Designing a minibinder against integration host factor subunit beta

A binder at this site had to cover exposed aliphatic and aromatic side chains while accommodating the acidic and basic residues around them. Burying nonpolar surface is generally favorable, whereas burying an unpartnered charge is costly. The target was integration host factor subunit beta from a Planctomycetota bacterium, and the binder was a helical protein of 64 residues.

Target sequence: MSESNSLTVTKRDLVQRISDSTGQTKVLVRDIVQKFLDEVSNELIRGNRLEFRKFGVFEVRARPGRIAQNPKTLEKVQVPPKRVVKFKVGNVLKKRVESGVLEAPKETPLTSAPPPAHPGNSDGIPGF

Starting binder: SDEERDRRARAAIALGREVAKKNPAARRVYNSGEEIGRKYGENARKFAFLFFSEFFEFYDSLLQ

Predicted complex (target, then binder):
């Protein structure tokens, strides 16, 4: 079966779902979602750690510089230090993902909306 | 419930106001919520502050 348990869900898709579930207009929801993402980005650019309860932690790590070799020319190349973003999943979310059970909304962050493709049969079953 | 959501929204607004006094990043987030209220009304303001509550709790923890 060409069953795909993975879909690409976009910001537009989530905005639509949140709009539908809350009764708020898409314009309002999009504006708020974008402001949220902008503030997350701003804190990471500042090098700060973001902790979201029951979700996870975003942080910035420095990767030291190194010398690498071009596999085609065998020339040595300086790779400068760079900052990378890491996400560390929280224990609550980790356990929920392992179980595969979607919970009813408890007025938590708006990322809890179910995917549109499988609204009612995601309890770890491959599908009917 | 609507009542629980409204209580949480009021708590988020109050926390955001207090943290914004001492933290410039929290102030920017608080101002974003106020801007939403001016643009879309009070119910939208409450909704925005529920959305932003994670930021205010985060910035509050930094005051420890």

Nothing was measured in a laboratory: every structure and outcome here was computed. Each candidate was built from, and compared with, the leading design at that point, called the template. All changes were made in the binder.

1. When the binder underwent p.Val29Met and p.Phe51Ile, the complex was predicted to form less readily. Met29, in the second helix, lay against target Glu39 as valine had, and binder Arg28 gained a salt bridge to that glutamate. In the third helix, Phe51 had reached target Ile32 and Phe36, but isoleucine reached only Ile32. Losing the aromatic contact may have been the cost, although neither change was tested alone.

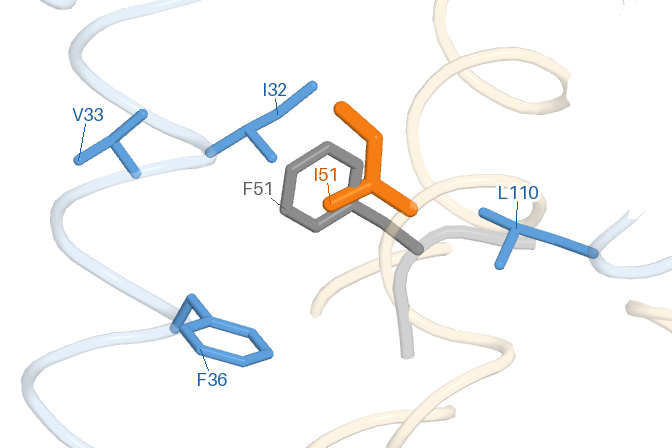
The p.Phe51Ile change beside target Ile32, Val33, Phe36 and Leu110, with the old side chain gray, the new one orange and target residues blue. Dashes in these pictures mark polar contacts in a single prediction; only those that persist from model to model count as bonds in the text.

2. For p.Phe51Ile with p.Phe56Leu, the predicted binding outlook was negative. Ile51 again missed target Phe36, while loop position 56 had no lasting target contact with either side chain. Binder Phe47 also lost target Thr22, and binder Glu54 lost target Phe52. The recurrence suggested that a shorter, branched residue filled position 51 poorly.

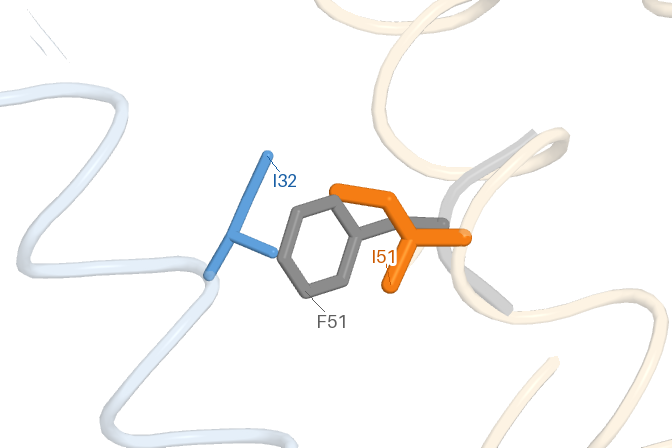
The p.Phe51Ile change near target Ile32, with the old binder superposed on the new pose.

3. Once p.Phe47Asp was introduced, the binder was predicted to be much weaker. Phe47, in the third helix, had rested against target Thr22, Gln24 and Ile32, and without it the binder could not be placed reliably. A small carboxylate probably could neither cover this largely nonpolar patch nor make up for the water it would shed there.

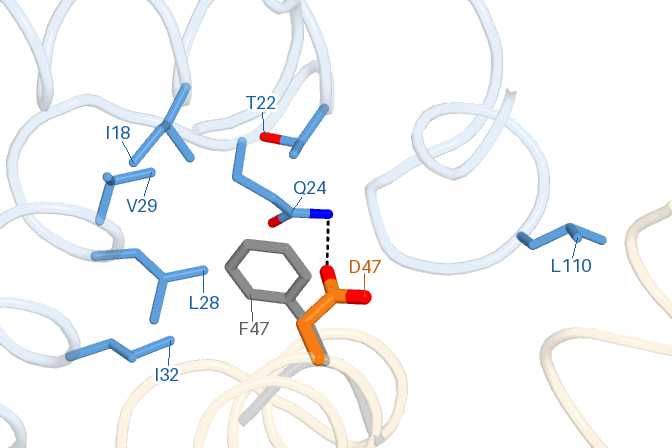
The p.Phe47Asp change among target residues including Thr22, Gln24 and Ile32.

4. With p.Arg28Trp and p.Phe52Leu, the modelled complex formed less readily. Arg28, in the second helix, had sat near the like charge of target Arg46, and binder Phe52, in the third, had met target Ile32, Lys35 and Phe36. No dependable binding geometry emerged. Any relief of repulsion was apparently outweighed by the bulky indole, the loss of the Phe52 ring, or both.

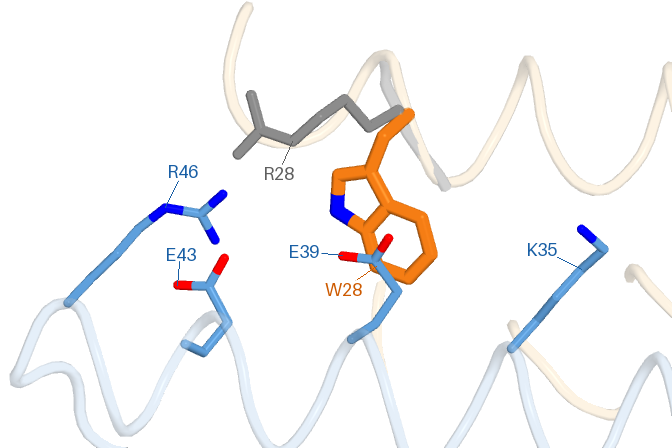
The p.Arg28Trp change, superposed on the earlier pose, near target Glu39, Glu43 and Arg46.

5. For p.Phe52Tyr, the computed binding outlook was positive, and this candidate became the template. Tyrosine kept the contact with target Phe36 but left Ile32 and Lys35 as the binder repositioned. Binder Arg28 gained a salt bridge to target Glu43 and lay along Arg46, and binder Arg5 reached target Pro109. Binder Ile36, Glu54 and Phe55 lost target Leu28, Phe52 and Glu39, respectively. The added hydroxyl seemed to favor a different seating while preserving aromatic packing.

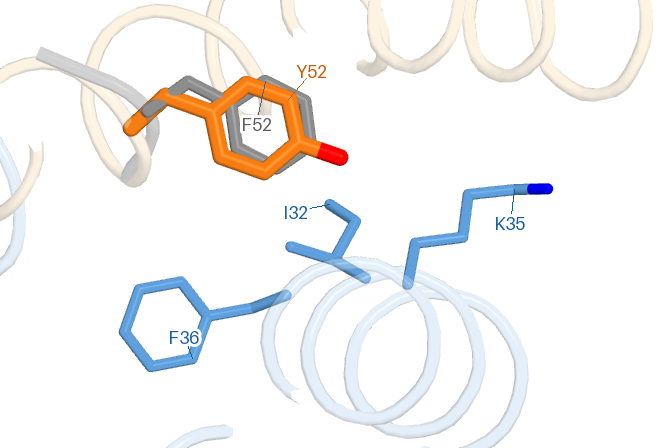
The p.Phe52Tyr change beside target Ile32, Lys35 and Phe36.

6. Once p.Arg28Tyr and p.Phe47Lys were introduced, predicted binding became far weaker, with no trustworthy placement. Tyrosine could not replace the salt bridge from binder Arg28 to target Glu43. Lysine put a charge where Phe47 had by now been nestling among target Thr22, Gln24, Leu28, Ile32 and Leu110. Either loss could have been responsible.

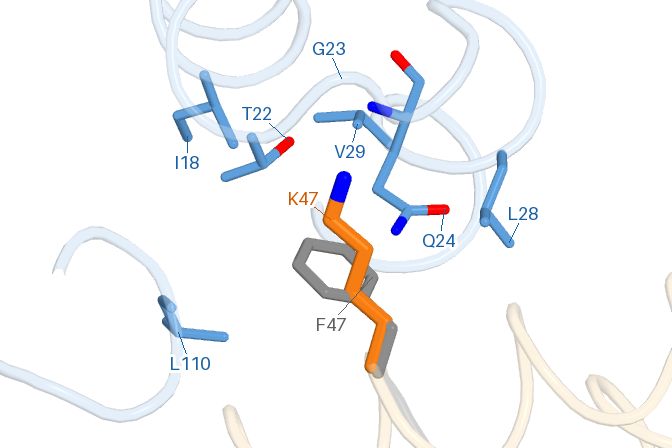
The p.Phe47Lys change, superposed on the earlier pose, near target Thr22, Gln24, Leu28 and Leu110.

7. When the binder underwent p.Phe58Val, the complex was expected to form much less readily, and its geometry became uncertain. Phe58, in the fourth helix, had touched target Arg49 and Leu50 in the starting design but had no persistent partner in this template. The contacts therefore did not explain the result.

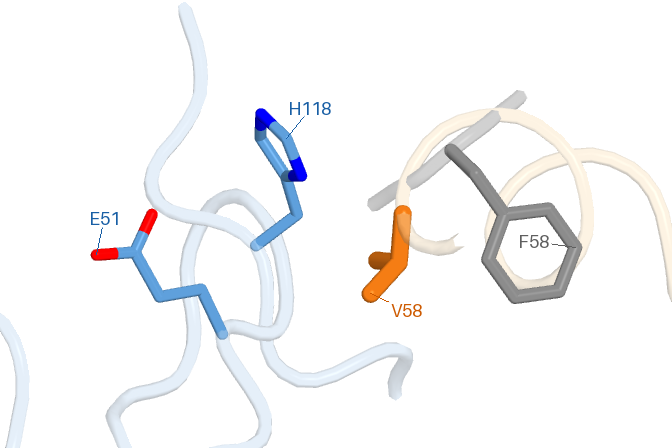
The p.Phe58Val change with target Glu51 and His118.

8. For p.Phe47Tyr with p.Phe51Leu, the predicted outlook was strongly negative, and no reliable complex was obtained. Tyrosine added a hydroxyl at the patch around target Leu28 and Ile32. Leucine removed the ring that had spanned target Ile32, Val33, Phe36 and Leu110. Both changes were conservative, so at least one position, or the pair together, appeared to demand a close fit.

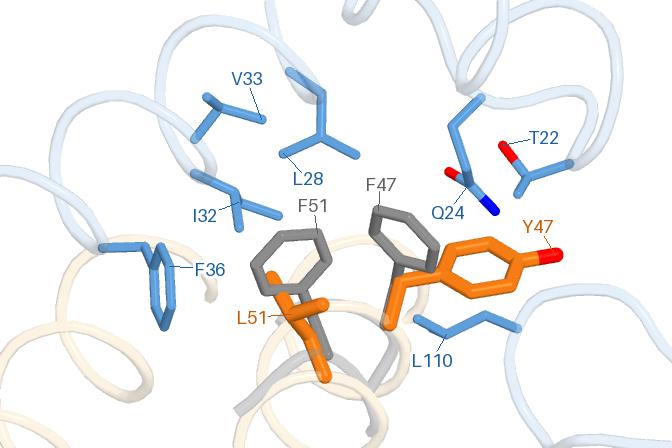
The p.Phe47Tyr and p.Phe51Leu changes, superposed on the earlier pose, near target Leu28, Ile32, Phe36 and Leu110.

9. Once p.Phe47Arg and p.Glu54Phe were introduced, the modelled binder became much weaker and had no well-defined position. Arginine brought a charge to the nonpolar surroundings of Phe47, while the new ring replaced a third-helix glutamate that had leaned on target Leu110. The result fitted a preference for phenylalanine at 47, but left the effect at 54 unresolved.

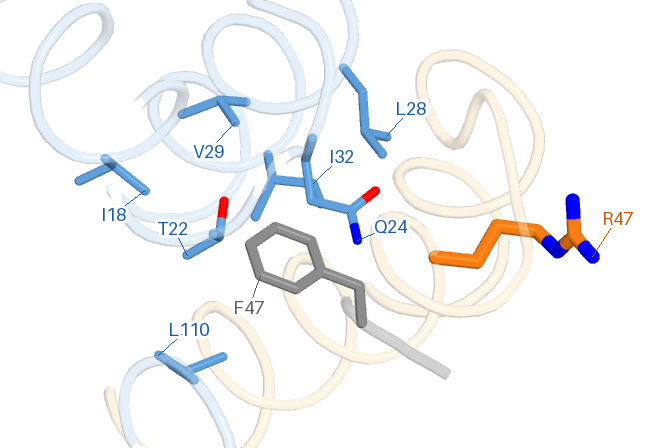
The p.Phe47Arg change, superposed on the earlier pose, near target Thr22, Leu28, Ile32 and Leu110.

10. With p.Ser32Ala and p.Asp60Tyr, the complex was predicted to form more readily, and both changes entered the template. Ser32, in the second helix, had only grazed target Lys35 and Glu39, whereas alanine settled against Lys35. Binder Tyr52 now touched target Ile32 and hydrogen-bonded to its backbone. In the fourth helix, Tyr60 gave up aspartate's salt bridge to target Arg53 and found no regular partner. Binder Leu63 also left Arg53, and Glu54 left target Leu110. Alanine favors helices and may have suited the lysine's hydrocarbon stem, but its contribution was not isolated.

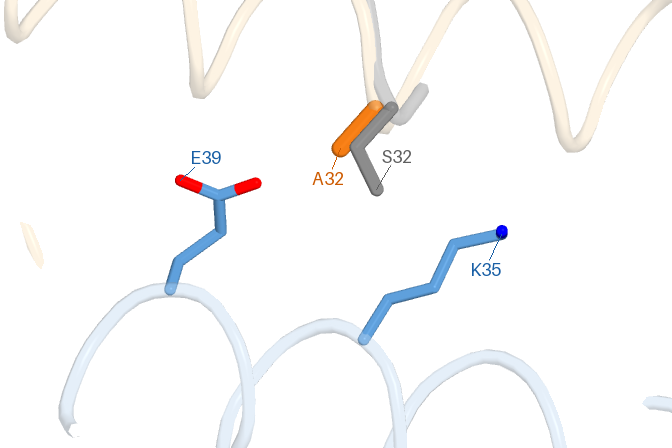
The p.Ser32Ala change beside target Lys35 and Glu39.

11. For p.Glu35Tyr, the computed outlook was sharply negative, with no convincing docked arrangement. Binder Glu35, in the second helix, had lain alongside target Lys35 and formed a salt bridge with it. A bulky, neutral ring could not preserve that charge pairing, which probably helped to locate the helix.

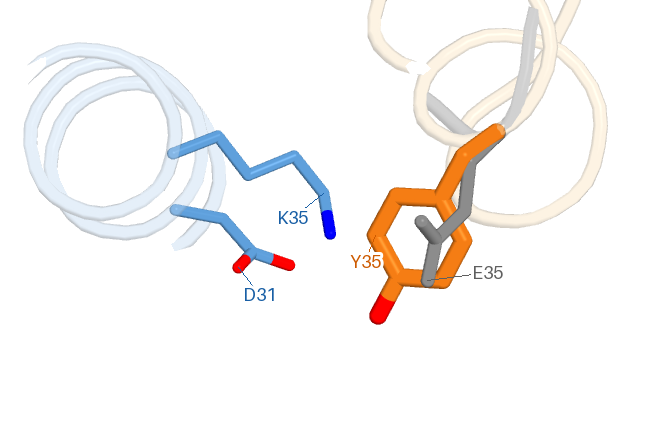
The p.Glu35Tyr change, superposed on the earlier pose, near target Asp31 and Lys35.

12. Once p.Phe55Val and p.Phe58Val were introduced, the binder was expected to be far weaker. Phe55, in the third helix, had contacted target Phe36 and Phe52, but valine retained only Phe36. Position 58 lost a faint contact with target Glu51. Binder Phe51 and Tyr52 both lost target Phe36 as well, suggesting that the aromatic cluster had loosened, though the blame could not be divided between the changes.

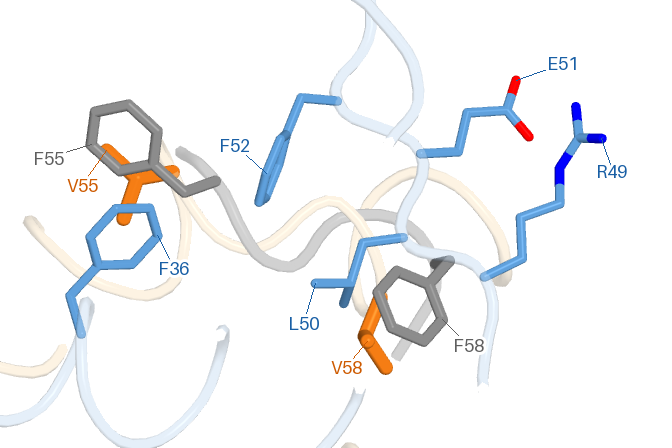
The p.Phe55Val and p.Phe58Val changes near target Phe36, Glu51 and Phe52.

13. When the binder underwent p.Phe51Met and p.Phe58Val, the modelled complex formed much less readily. The binder moved, and Val58 came to rest against target Glu51, which Phe58 had only brushed. Met51 kept target Ile32 but lost Val33, Phe36 and Leu110. A flexible chain seemed a poor substitute for the broad ring, though Val58 may also have contributed.

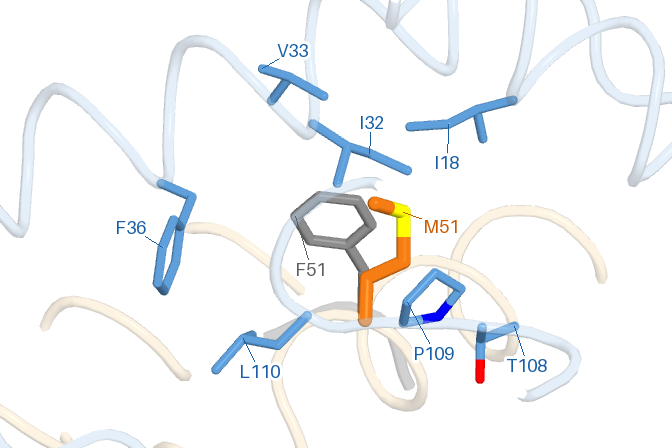
The p.Phe51Met change among target residues including Ile32, Val33, Phe36 and Leu110.

14. For p.Ser1Glu, the predicted outlook was strongly negative. Neither residue at the binder's N-terminus had a sustained target contact, yet the binder sat differently and its Phe47 lost target Leu110. The contacts offered no direct explanation for so large an effect.

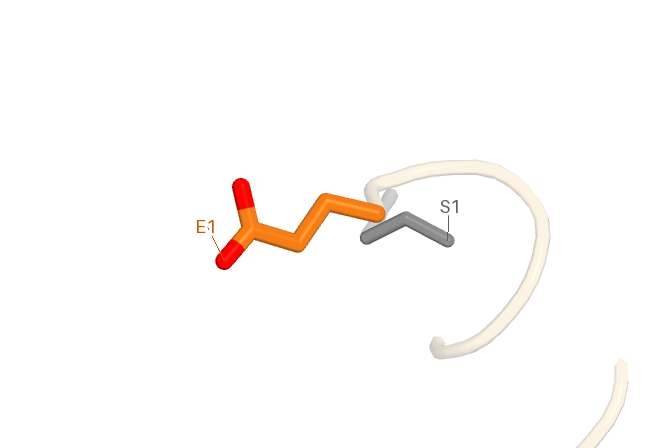
The p.Ser1Glu change, with the old binder superposed on the new pose and no target residue near enough to draw.

15. Once p.Ala44Gly and p.Phe58Val were introduced, the binder was predicted to be tighter, and both changes passed into the template. Ala44, in the third helix, had pressed against target Leu28, whereas glycine only skimmed Leu28 and Ile32. Neighboring binder Asn43 gained a hydrogen bond to target Gln24, perhaps because removing the methyl allowed a closer approach. Val58 lost the faint contact with target Glu51. Since p.Phe58Val had fared badly in other settings, its effect may have depended on context, and glycine was never tested alone.

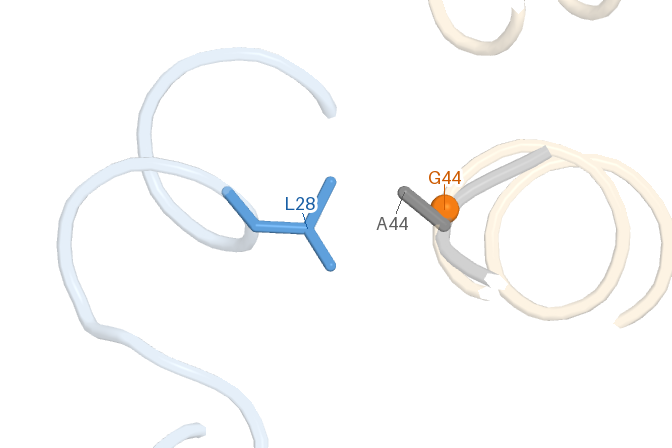
The p.Ala44Gly change beside target Leu28.

16. With p.Arg8Val and p.Ala48Leu, the complex was predicted to form far less readily, and the binder could not be positioned with confidence. Arg8, in the first helix, had reached target Pro109, and Ala48, in the third, had fitted against target Ile32. Valine may have been too short, or leucine too large for that close-packed spot.

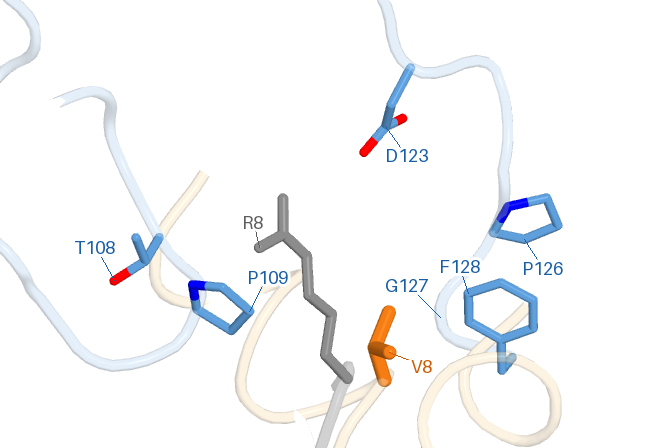
The p.Arg8Val change, superposed on the earlier pose, near target Thr108 and Pro109.

The best design overall was candidate 15, carrying p.Ser32Ala, p.Ala44Gly, p.Phe52Tyr, p.Phe58Val and p.Asp60Tyr. Its interface was modelled with confidence, and its predicted binding was far better than at the start.

Final binder: SDEERDRRARAAIALGREVAKKNPAARRVYNAGEEIGRKYGENGRKFAFLFYSEFFEVYYSLLQ

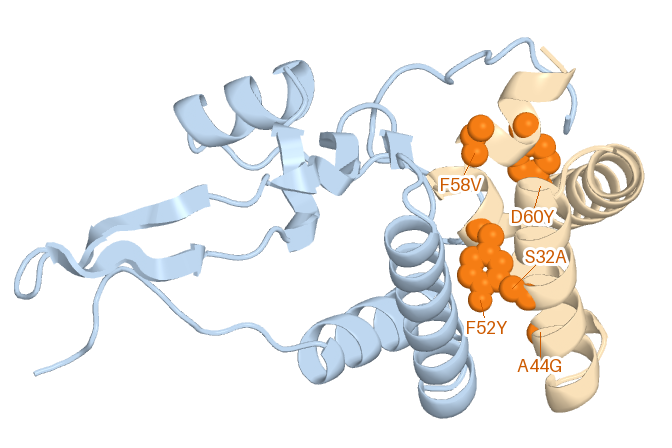
The whole final complex, with the target pale blue, the binder pale orange and side chains that differ from the start as orange spheres.

For this target, the predictions favored an aromatic core in the binder's third helix. Phe47 covered the patch around target Thr22, Leu28 and Ile32, Phe51 spanned target Ile32, Val33, Phe36 and Leu110, and Phe55 met target Phe36 and Phe52. Position 52 favored tyrosine, whose hydroxyl could reach the backbone of target Ile32. Small residues at binder positions 32, 44 and 48 accompanied the best fit, though none was assessed alone.

Around that core, the favored design paired binder Glu35 with target Lys35, binder Arg28 with target Glu43, and binder Lys39 and Tyr40 with target Asp31. The predictions argued against charge at binder position 47, a bulky neutral ring at 35 and, less conclusively, aliphatic replacements at 51, 52 or 55. They also cautioned against treating positions without contacts, such as 1 and 58, as free to change.